The starting design was a helical minibinder of 92 residues, modelled against the probable endopeptidase p60 from Clavibacter sp.

Target sequence: MAFAKKQVLARKPYVWGDEGPNTFDCSGLVYAAYRSAGLGWPNWDRLNSSLYFSYTKHVPLSQLEPGDLLFYSYKGTVNTIHHISIYAGNGMMWEANSKDKGLLFSNIYSVKGLMPYGGRV

Starting binder sequence: QSLLELLRFFRRMARILRGLRAYFRRNGRFPPSVKEGFRRMAREDKSEDMRHFAHSMLAVFDYESEIEALLDSHIAIAERGERAILELLRAQ

All structures and binding outcomes described here came from computer prediction rather than measurement.

The binder met the target with its first, third and fourth helices. Its Phe9, Met13, Phe53, His74 and Ile77 gathered around the target's Tyr109, while its Gln1 and Asp49 hydrogen-bonded to the target's Asn107. His52, on the third helix, lay along the target loop from Tyr109 to Lys112. The binder's Tyr63, Glu66 and Leu70 covered the target's Pro116 and Tyr117, and the fourth helix ran on past the target's Leu61, Ser62 and Asn90.

## Variant 1: L70E

The predicted outcome of L70E was no real change in binding. Leu70, on the binder's fourth helix, had rested against the target's Pro116. Glutamate made no lasting contact, and the binder's Tyr63 and Glu66 lost touch with Pro116 and Tyr117, although its Phe10 reached the target's Asn107. The leucine's contact appeared dispensable, and the starting design was kept.

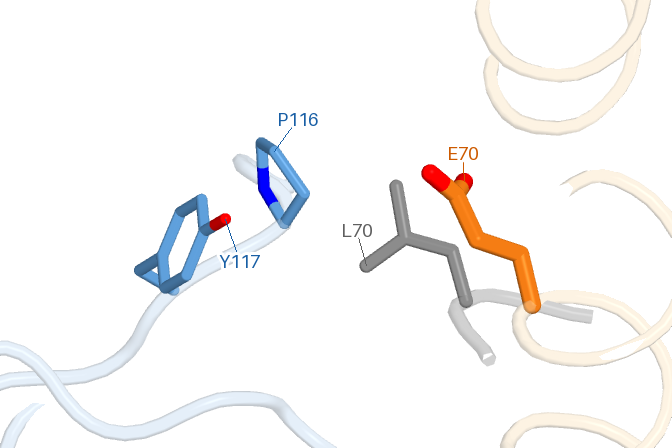
L70E beside the target's Pro116 and Tyr117, with the old side chain gray, the new one orange and target residues blue. Here and below, any dashes link polar atoms that lie close in one sampled model; the description keeps to bonds found in a majority of the models.

## Variant 2: E66L

Judged against the starting design, the E66L variant's predicted hold on the target was far looser. Glu66, in a binder loop, had hydrogen-bonded to the target's Tyr117. Leucine cannot make that bond, but the variant could not be placed reliably on the target, so the cause remained uncertain.

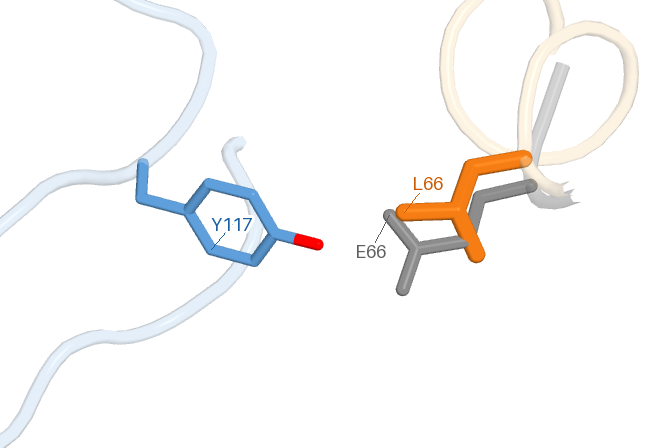
E66L beside the target's Tyr117.

## Variant 3: A76P

The modelled complex bearing A76P was likely looser than the starting one. Ala76 had only grazed the target's Ser62, and no dependable binding arrangement emerged with proline. Proline lacks the backbone hydrogen that a helix needs, so it may have distorted the binder's fourth helix.

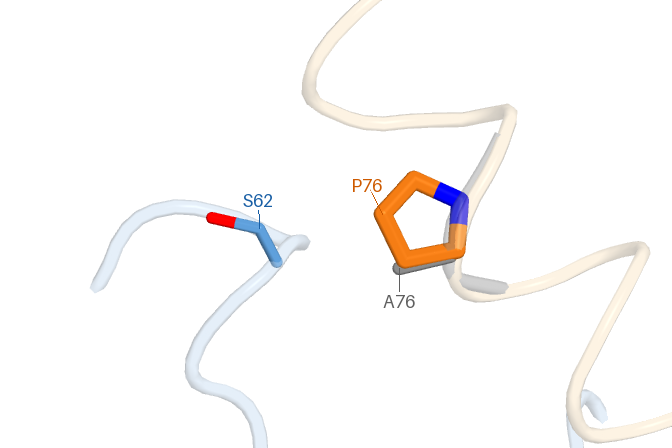
A76P beside the target's Ser62.

## Variant 4: E66M

Given E66M, predicted binding stayed level, and the substitution was not adopted. Methionine replaced the hydrogen bond to the target's Tyr117 with nonpolar contact against the same residue. Losing that bond therefore could not by itself explain the leucine result. Perhaps this position suited a long, flexible side chain better than a shorter, branched one.

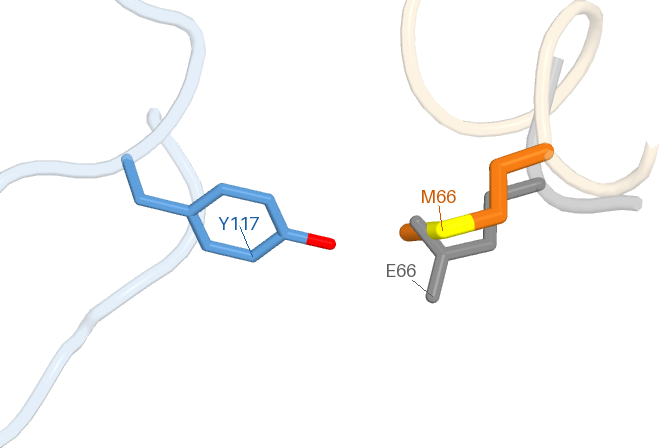
E66M next to the target's Tyr117.

## Variant 5: F9Y

F9Y brought a predicted loss of binding. Phe9, on the binder's first helix, had lain against the target's Asn107 and Tyr109, and with tyrosine the binder's placement became uncertain. The added hydroxyl may have lacked room or a hydrogen-bonding partner.

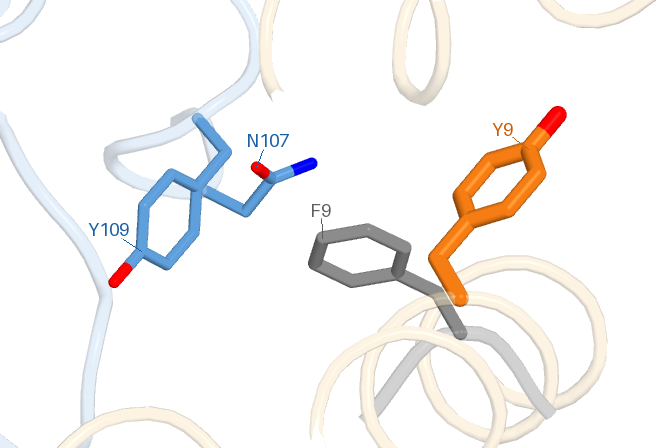
F9Y with the target's Asn107 and Tyr109.

## Variant 6: I77L

With I77L, the computed hold on the target was neither firmer nor looser. Ile77, on the fourth helix, had touched the target's Leu61, Ile108 and Tyr109, and leucine kept all but Tyr109. Other contacts came and went, including a new one between the binder's Ser56 and the target's Leu114. This greasy patch seemed to accept either shape, and isoleucine stayed.

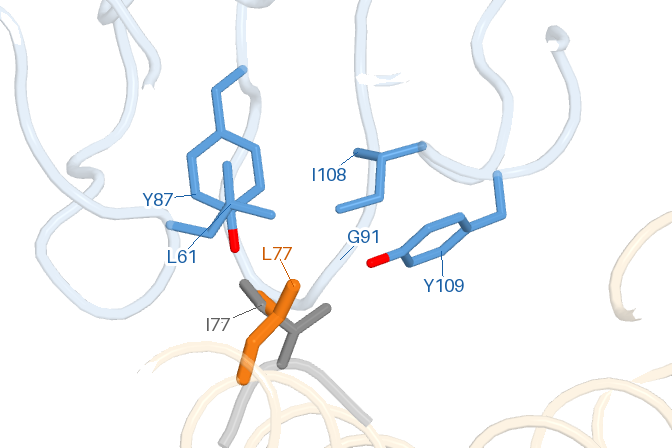
I77L among the target's Leu61, Tyr87, Gly91, Ile108 and Tyr109.

## Variant 7: F9W

The complex bearing F9W was predicted to be far looser than the starting one. No trustworthy arrangement was found to show tryptophan against the target's Asn107 and Tyr109. Together with the tyrosine result, this suggested that the site had little room for anything larger than phenylalanine.

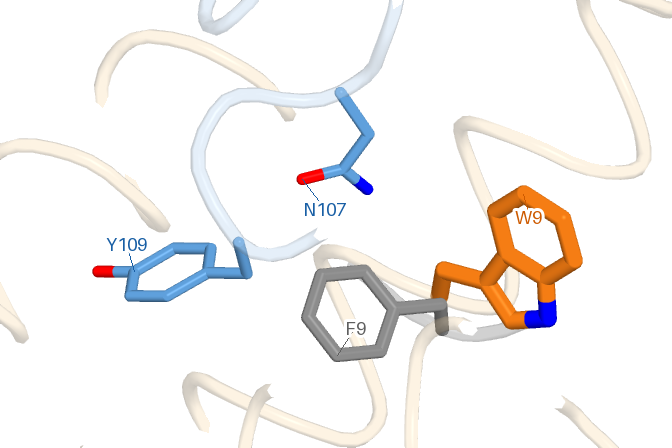
F9W near the target's Asn107 and Tyr109.

## Variant 8: L70K

Predicted binding dropped sharply with L70K. The leucine beside the target's Pro116 became a lysine, and the binder no longer settled into a reliable position. Since glutamate had been tolerated, losing the leucine was an insufficient explanation. Lysine's positive charge or length may have been responsible, though no contacts were available to confirm it.

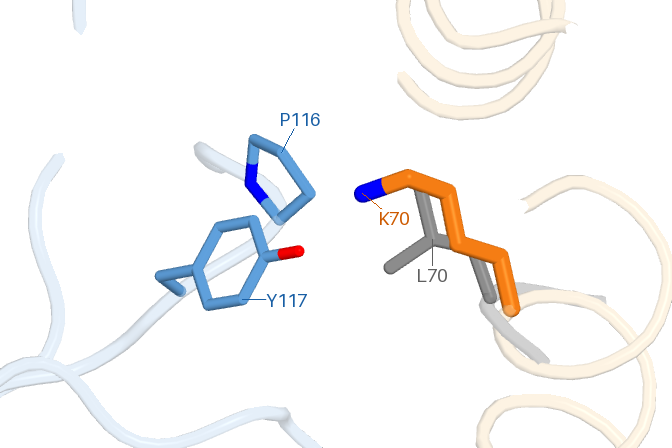
L70K laid onto the earlier design's pose, with the target's Pro116 and Tyr117.

## Variant 9: I77E

The computed outcome of I77E was a large loss of binding. Glutamate replaced the isoleucine facing the target's Leu61, Ile108 and Tyr109, and the complex could not be modelled with confidence. Burying a charge among nonpolar groups is costly, which would explain why leucine was accepted here and glutamate was not.

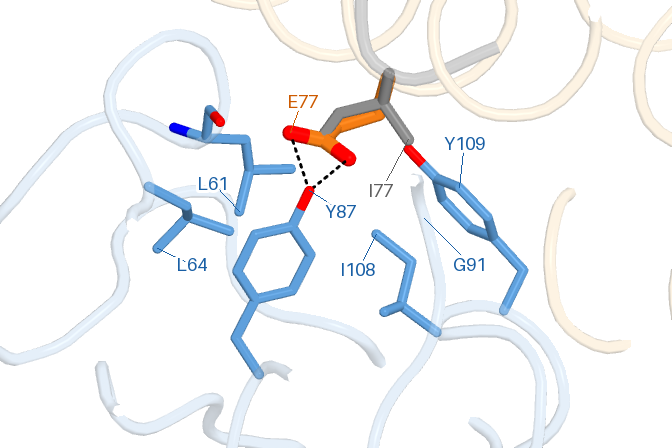
I77E among the target's Leu61, Leu64, Tyr87, Ile108 and Tyr109.

## Variant 10: A76Q

Judged against the starting design, the A76Q variant's predicted hold was firmer. Where alanine had hardly reached the target's Ser62, glutamine lay against it, although the binder's Ser73 lost side-chain contact with the target's Leu61. Glutamine probably supplied extra reach toward a polar neighbor while, unlike proline, suiting the helix. This became the best design so far, and A76Q was carried forward.

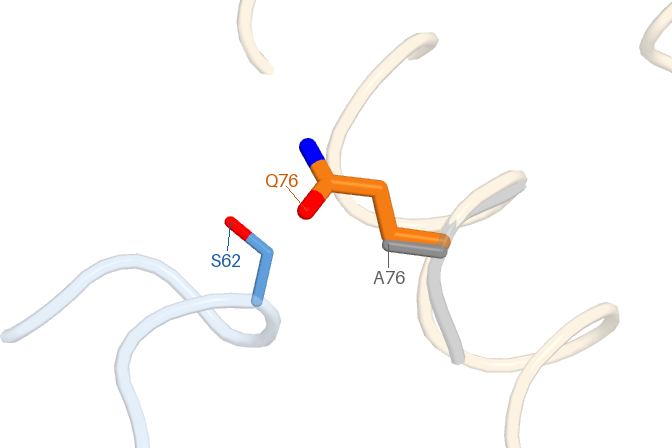
A76Q next to the target's Ser62.

## Variant 11: H52N

The modelled complex bearing H52N was likely no different in strength from the best design so far. Like His52 on the third helix, asparagine hydrogen-bonded to the backbone of the target's Tyr109 and Ser110 and touched Val111 and Lys112, giving up only the packing against Ser110. The polar bonding apparently mattered more than the ring. Histidine was retained.

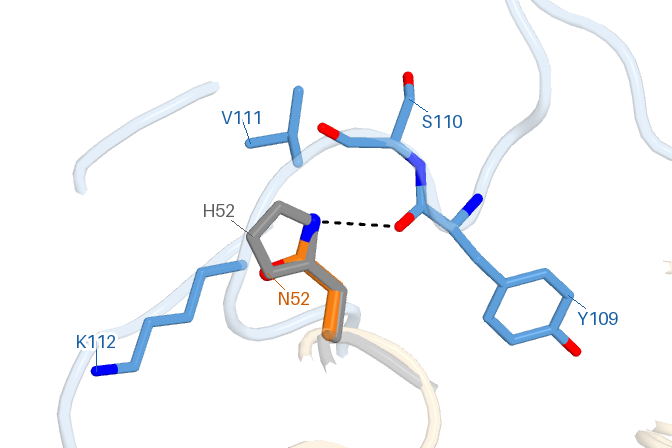
H52N along the target's Tyr109, Ser110, Val111 and Lys112.

## Variant 12: D49S

Given D49S, predicted binding dropped. Serine preserved the hydrogen bond that Asp49, on the third helix, had made to the target's Asn107, and the binder's Ser73 regained contact with the target's Leu61. These contacts did not explain the decline, though aspartate's charge or greater reach may have contributed.

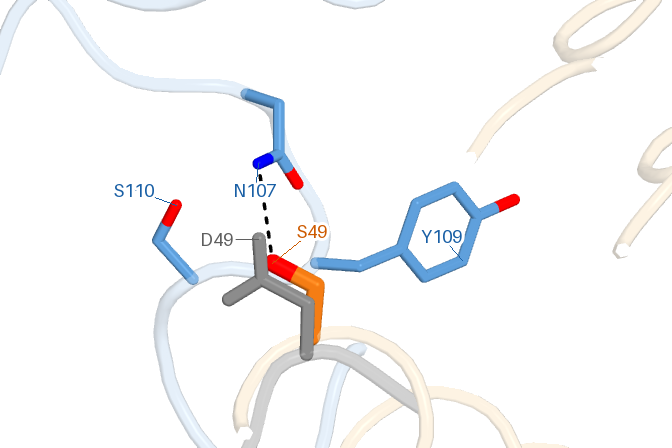
D49S with the target's Asn107, Tyr109 and Ser110.

## Variant 13: F53W

F53W resulted in a predicted loss of binding. Tryptophan still met the target's Tyr109, as Phe53 had from the third helix. However, the binder's His52 lost its bond to the Tyr109 backbone, and its Gln76 left the target's Ser62. The larger ring may have nudged the binder out of position.

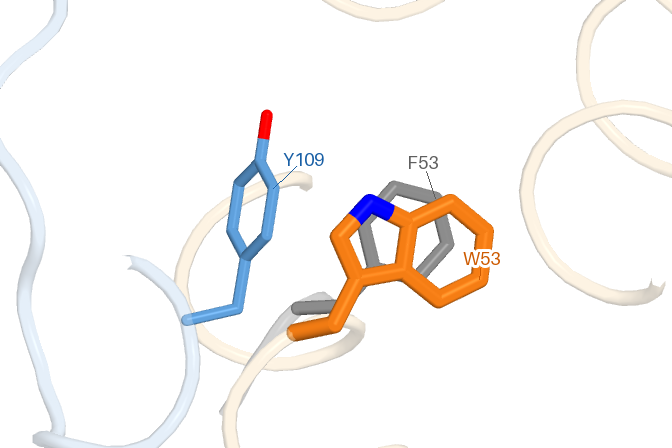
F53W against the target's Tyr109.

## Variant 14: M13Y

Against the best design so far, the M13Y variant's computed hold was looser. Tyrosine kept the contact that Met13 had made from the first helix to the target's Tyr109. But the binder's Phe9 lost both Asn107 and Tyr109, and its His52 lost the bond to the Tyr109 backbone. New contacts with the target's Leu61, Asn107 and Leu114 did not compensate. A rigid ring probably crowded a space that flexible methionine had fitted.

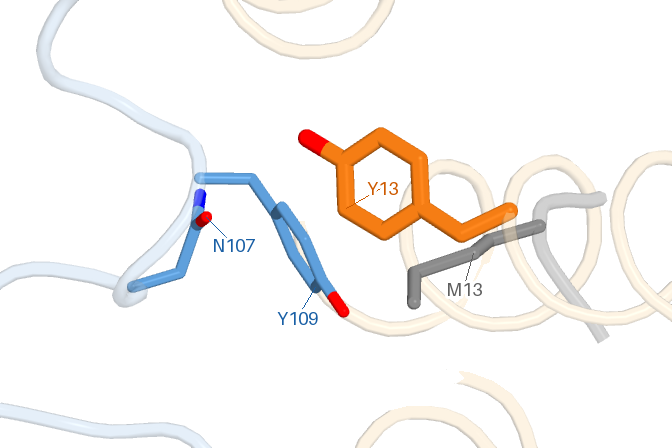
M13Y with the target's Asn107 and Tyr109.

## Variant 15: A59I

The complex bearing A59I was predicted to be far tighter than with the best design so far. Ala59, on the third helix, had made no consistent contact, whereas isoleucine reached the target's Gly76 and Gly113. Glycines leave the backbone exposed, and the larger nonpolar side chain plausibly filled the space over them. The binder's His55 also gained contact and a backbone hydrogen bond with the target's Tyr74, and its Phe10 reached Tyr109, while its Phe9 left Asn107 and its Ile77 left Ile108. A59I was carried forward with A76Q.

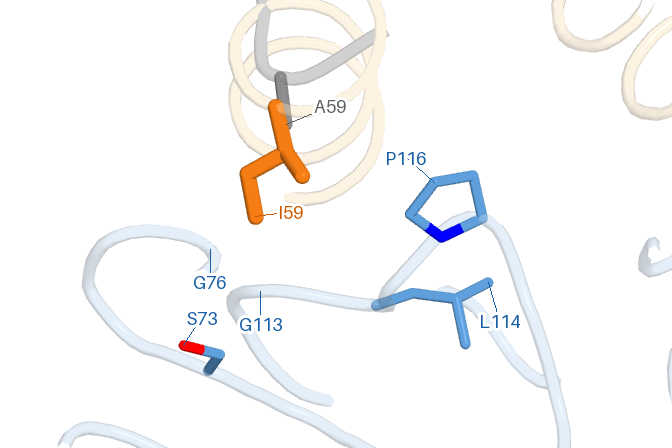
A59I among the target's Ser73, Gly76, Gly113, Leu114 and Pro116.

## Variant 16: S56N

Predicted binding fell steeply with S56N. In the best design so far, Ser56 on the third helix touched the target's Leu114 and hydrogen-bonded to its backbone. Asparagine extended both interactions to Gly113, and some contacts appeared elsewhere. Yet the binder's His55 lost the target's Tyr74, and its His52 lost the bond to the Tyr109 backbone. The larger side chain may have gained its own contacts by displacing its neighbors.

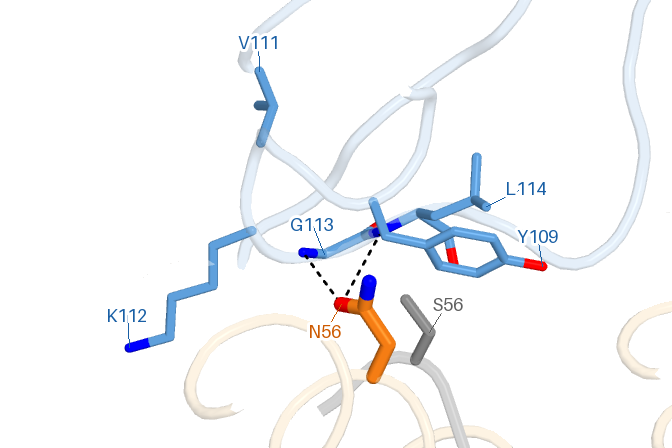
S56N beside the target loop from Tyr109 to Leu114.

## Variant 17: H74G

The predicted outcome of H74G was a large loss of binding. His74, on the fourth helix, had touched the target's Leu61 and Tyr109 and hydrogen-bonded to the latter. With glycine, no credible binding position emerged. Removing the side chain could have left a cavity and also destabilized the helix, and this variant could not separate those effects.

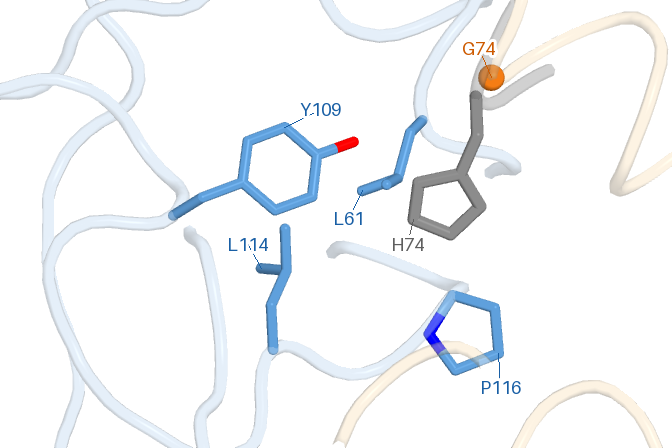
H74G laid onto the earlier design's pose, with the target's Leu61, Tyr109, Leu114 and Pro116.

## Variant 18: F10W

Judged against the best design so far, the F10W variant's predicted hold was firmer. Tryptophan, on the first helix, touched the same target residues as Phe10, namely Gly91 and Tyr109, and its broader ring may have covered them more fully. The binder's His74 gained the target's Pro116 and its Ile77 gained Ser62, while contacts with Met92, Ser110 and Gly113 were trimmed. F10W was kept.

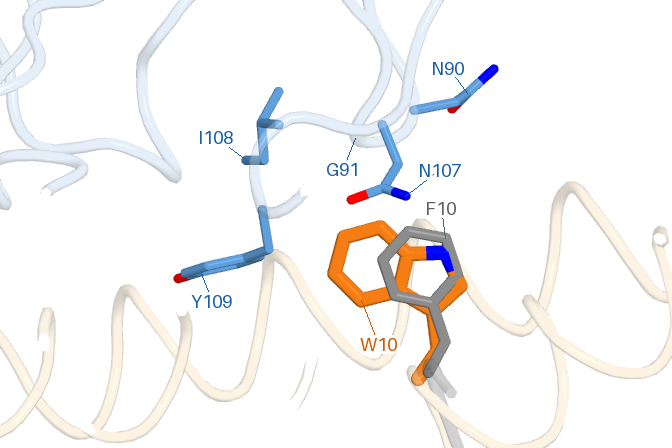
F10W with the target's Asn90, Gly91, Asn107, Ile108 and Tyr109.

## What the target wants

The best design overall combined A76Q, A59I and F10W. It was predicted to bind far better than the starting design, with a confidently modelled interface.

Final binder sequence: QSLLELLRFWRRMARILRGLRAYFRRNGRFPPSVKEGFRRMAREDKSEDMRHFAHSMLIVFDYESEIEALLDSHIQIAERGERAILELLRAQ

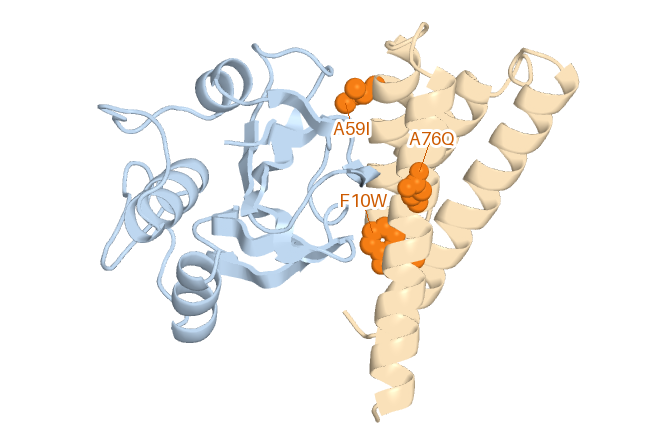
The whole final complex, with the target pale blue, the binder pale orange and the side chains that differ from the start as orange spheres.

The predictions favored a closely fitted nonpolar cluster around the target's Tyr109, made of the binder's Phe9, Trp10, Met13 and Phe53. Extra bulk helped at position 10, beside the target's Gly91, but hurt at 9, 13 and 53. The largest predicted gain came from isoleucine at binder position 59, over the target's Gly76 and Gly113. Near the target's Leu61 and Ser62, the models preferred histidine to glycine at binder position 74, glutamine at 76, and isoleucine or leucine at 77.

Along the target's stretch from Asn107 to Leu114, the predictions favored polar binder residues: aspartate at 49, histidine or asparagine at 52, and a small serine at 56. Near the target's Pro116 and Tyr117, they accepted glutamate or methionine at binder position 66 and leucine or glutamate at 70. They argued against leucine at 66, lysine at 70, glutamate at 77, glycine or proline at the fourth-helix positions where each was tried, and larger side chains that cost neighboring residues their contacts.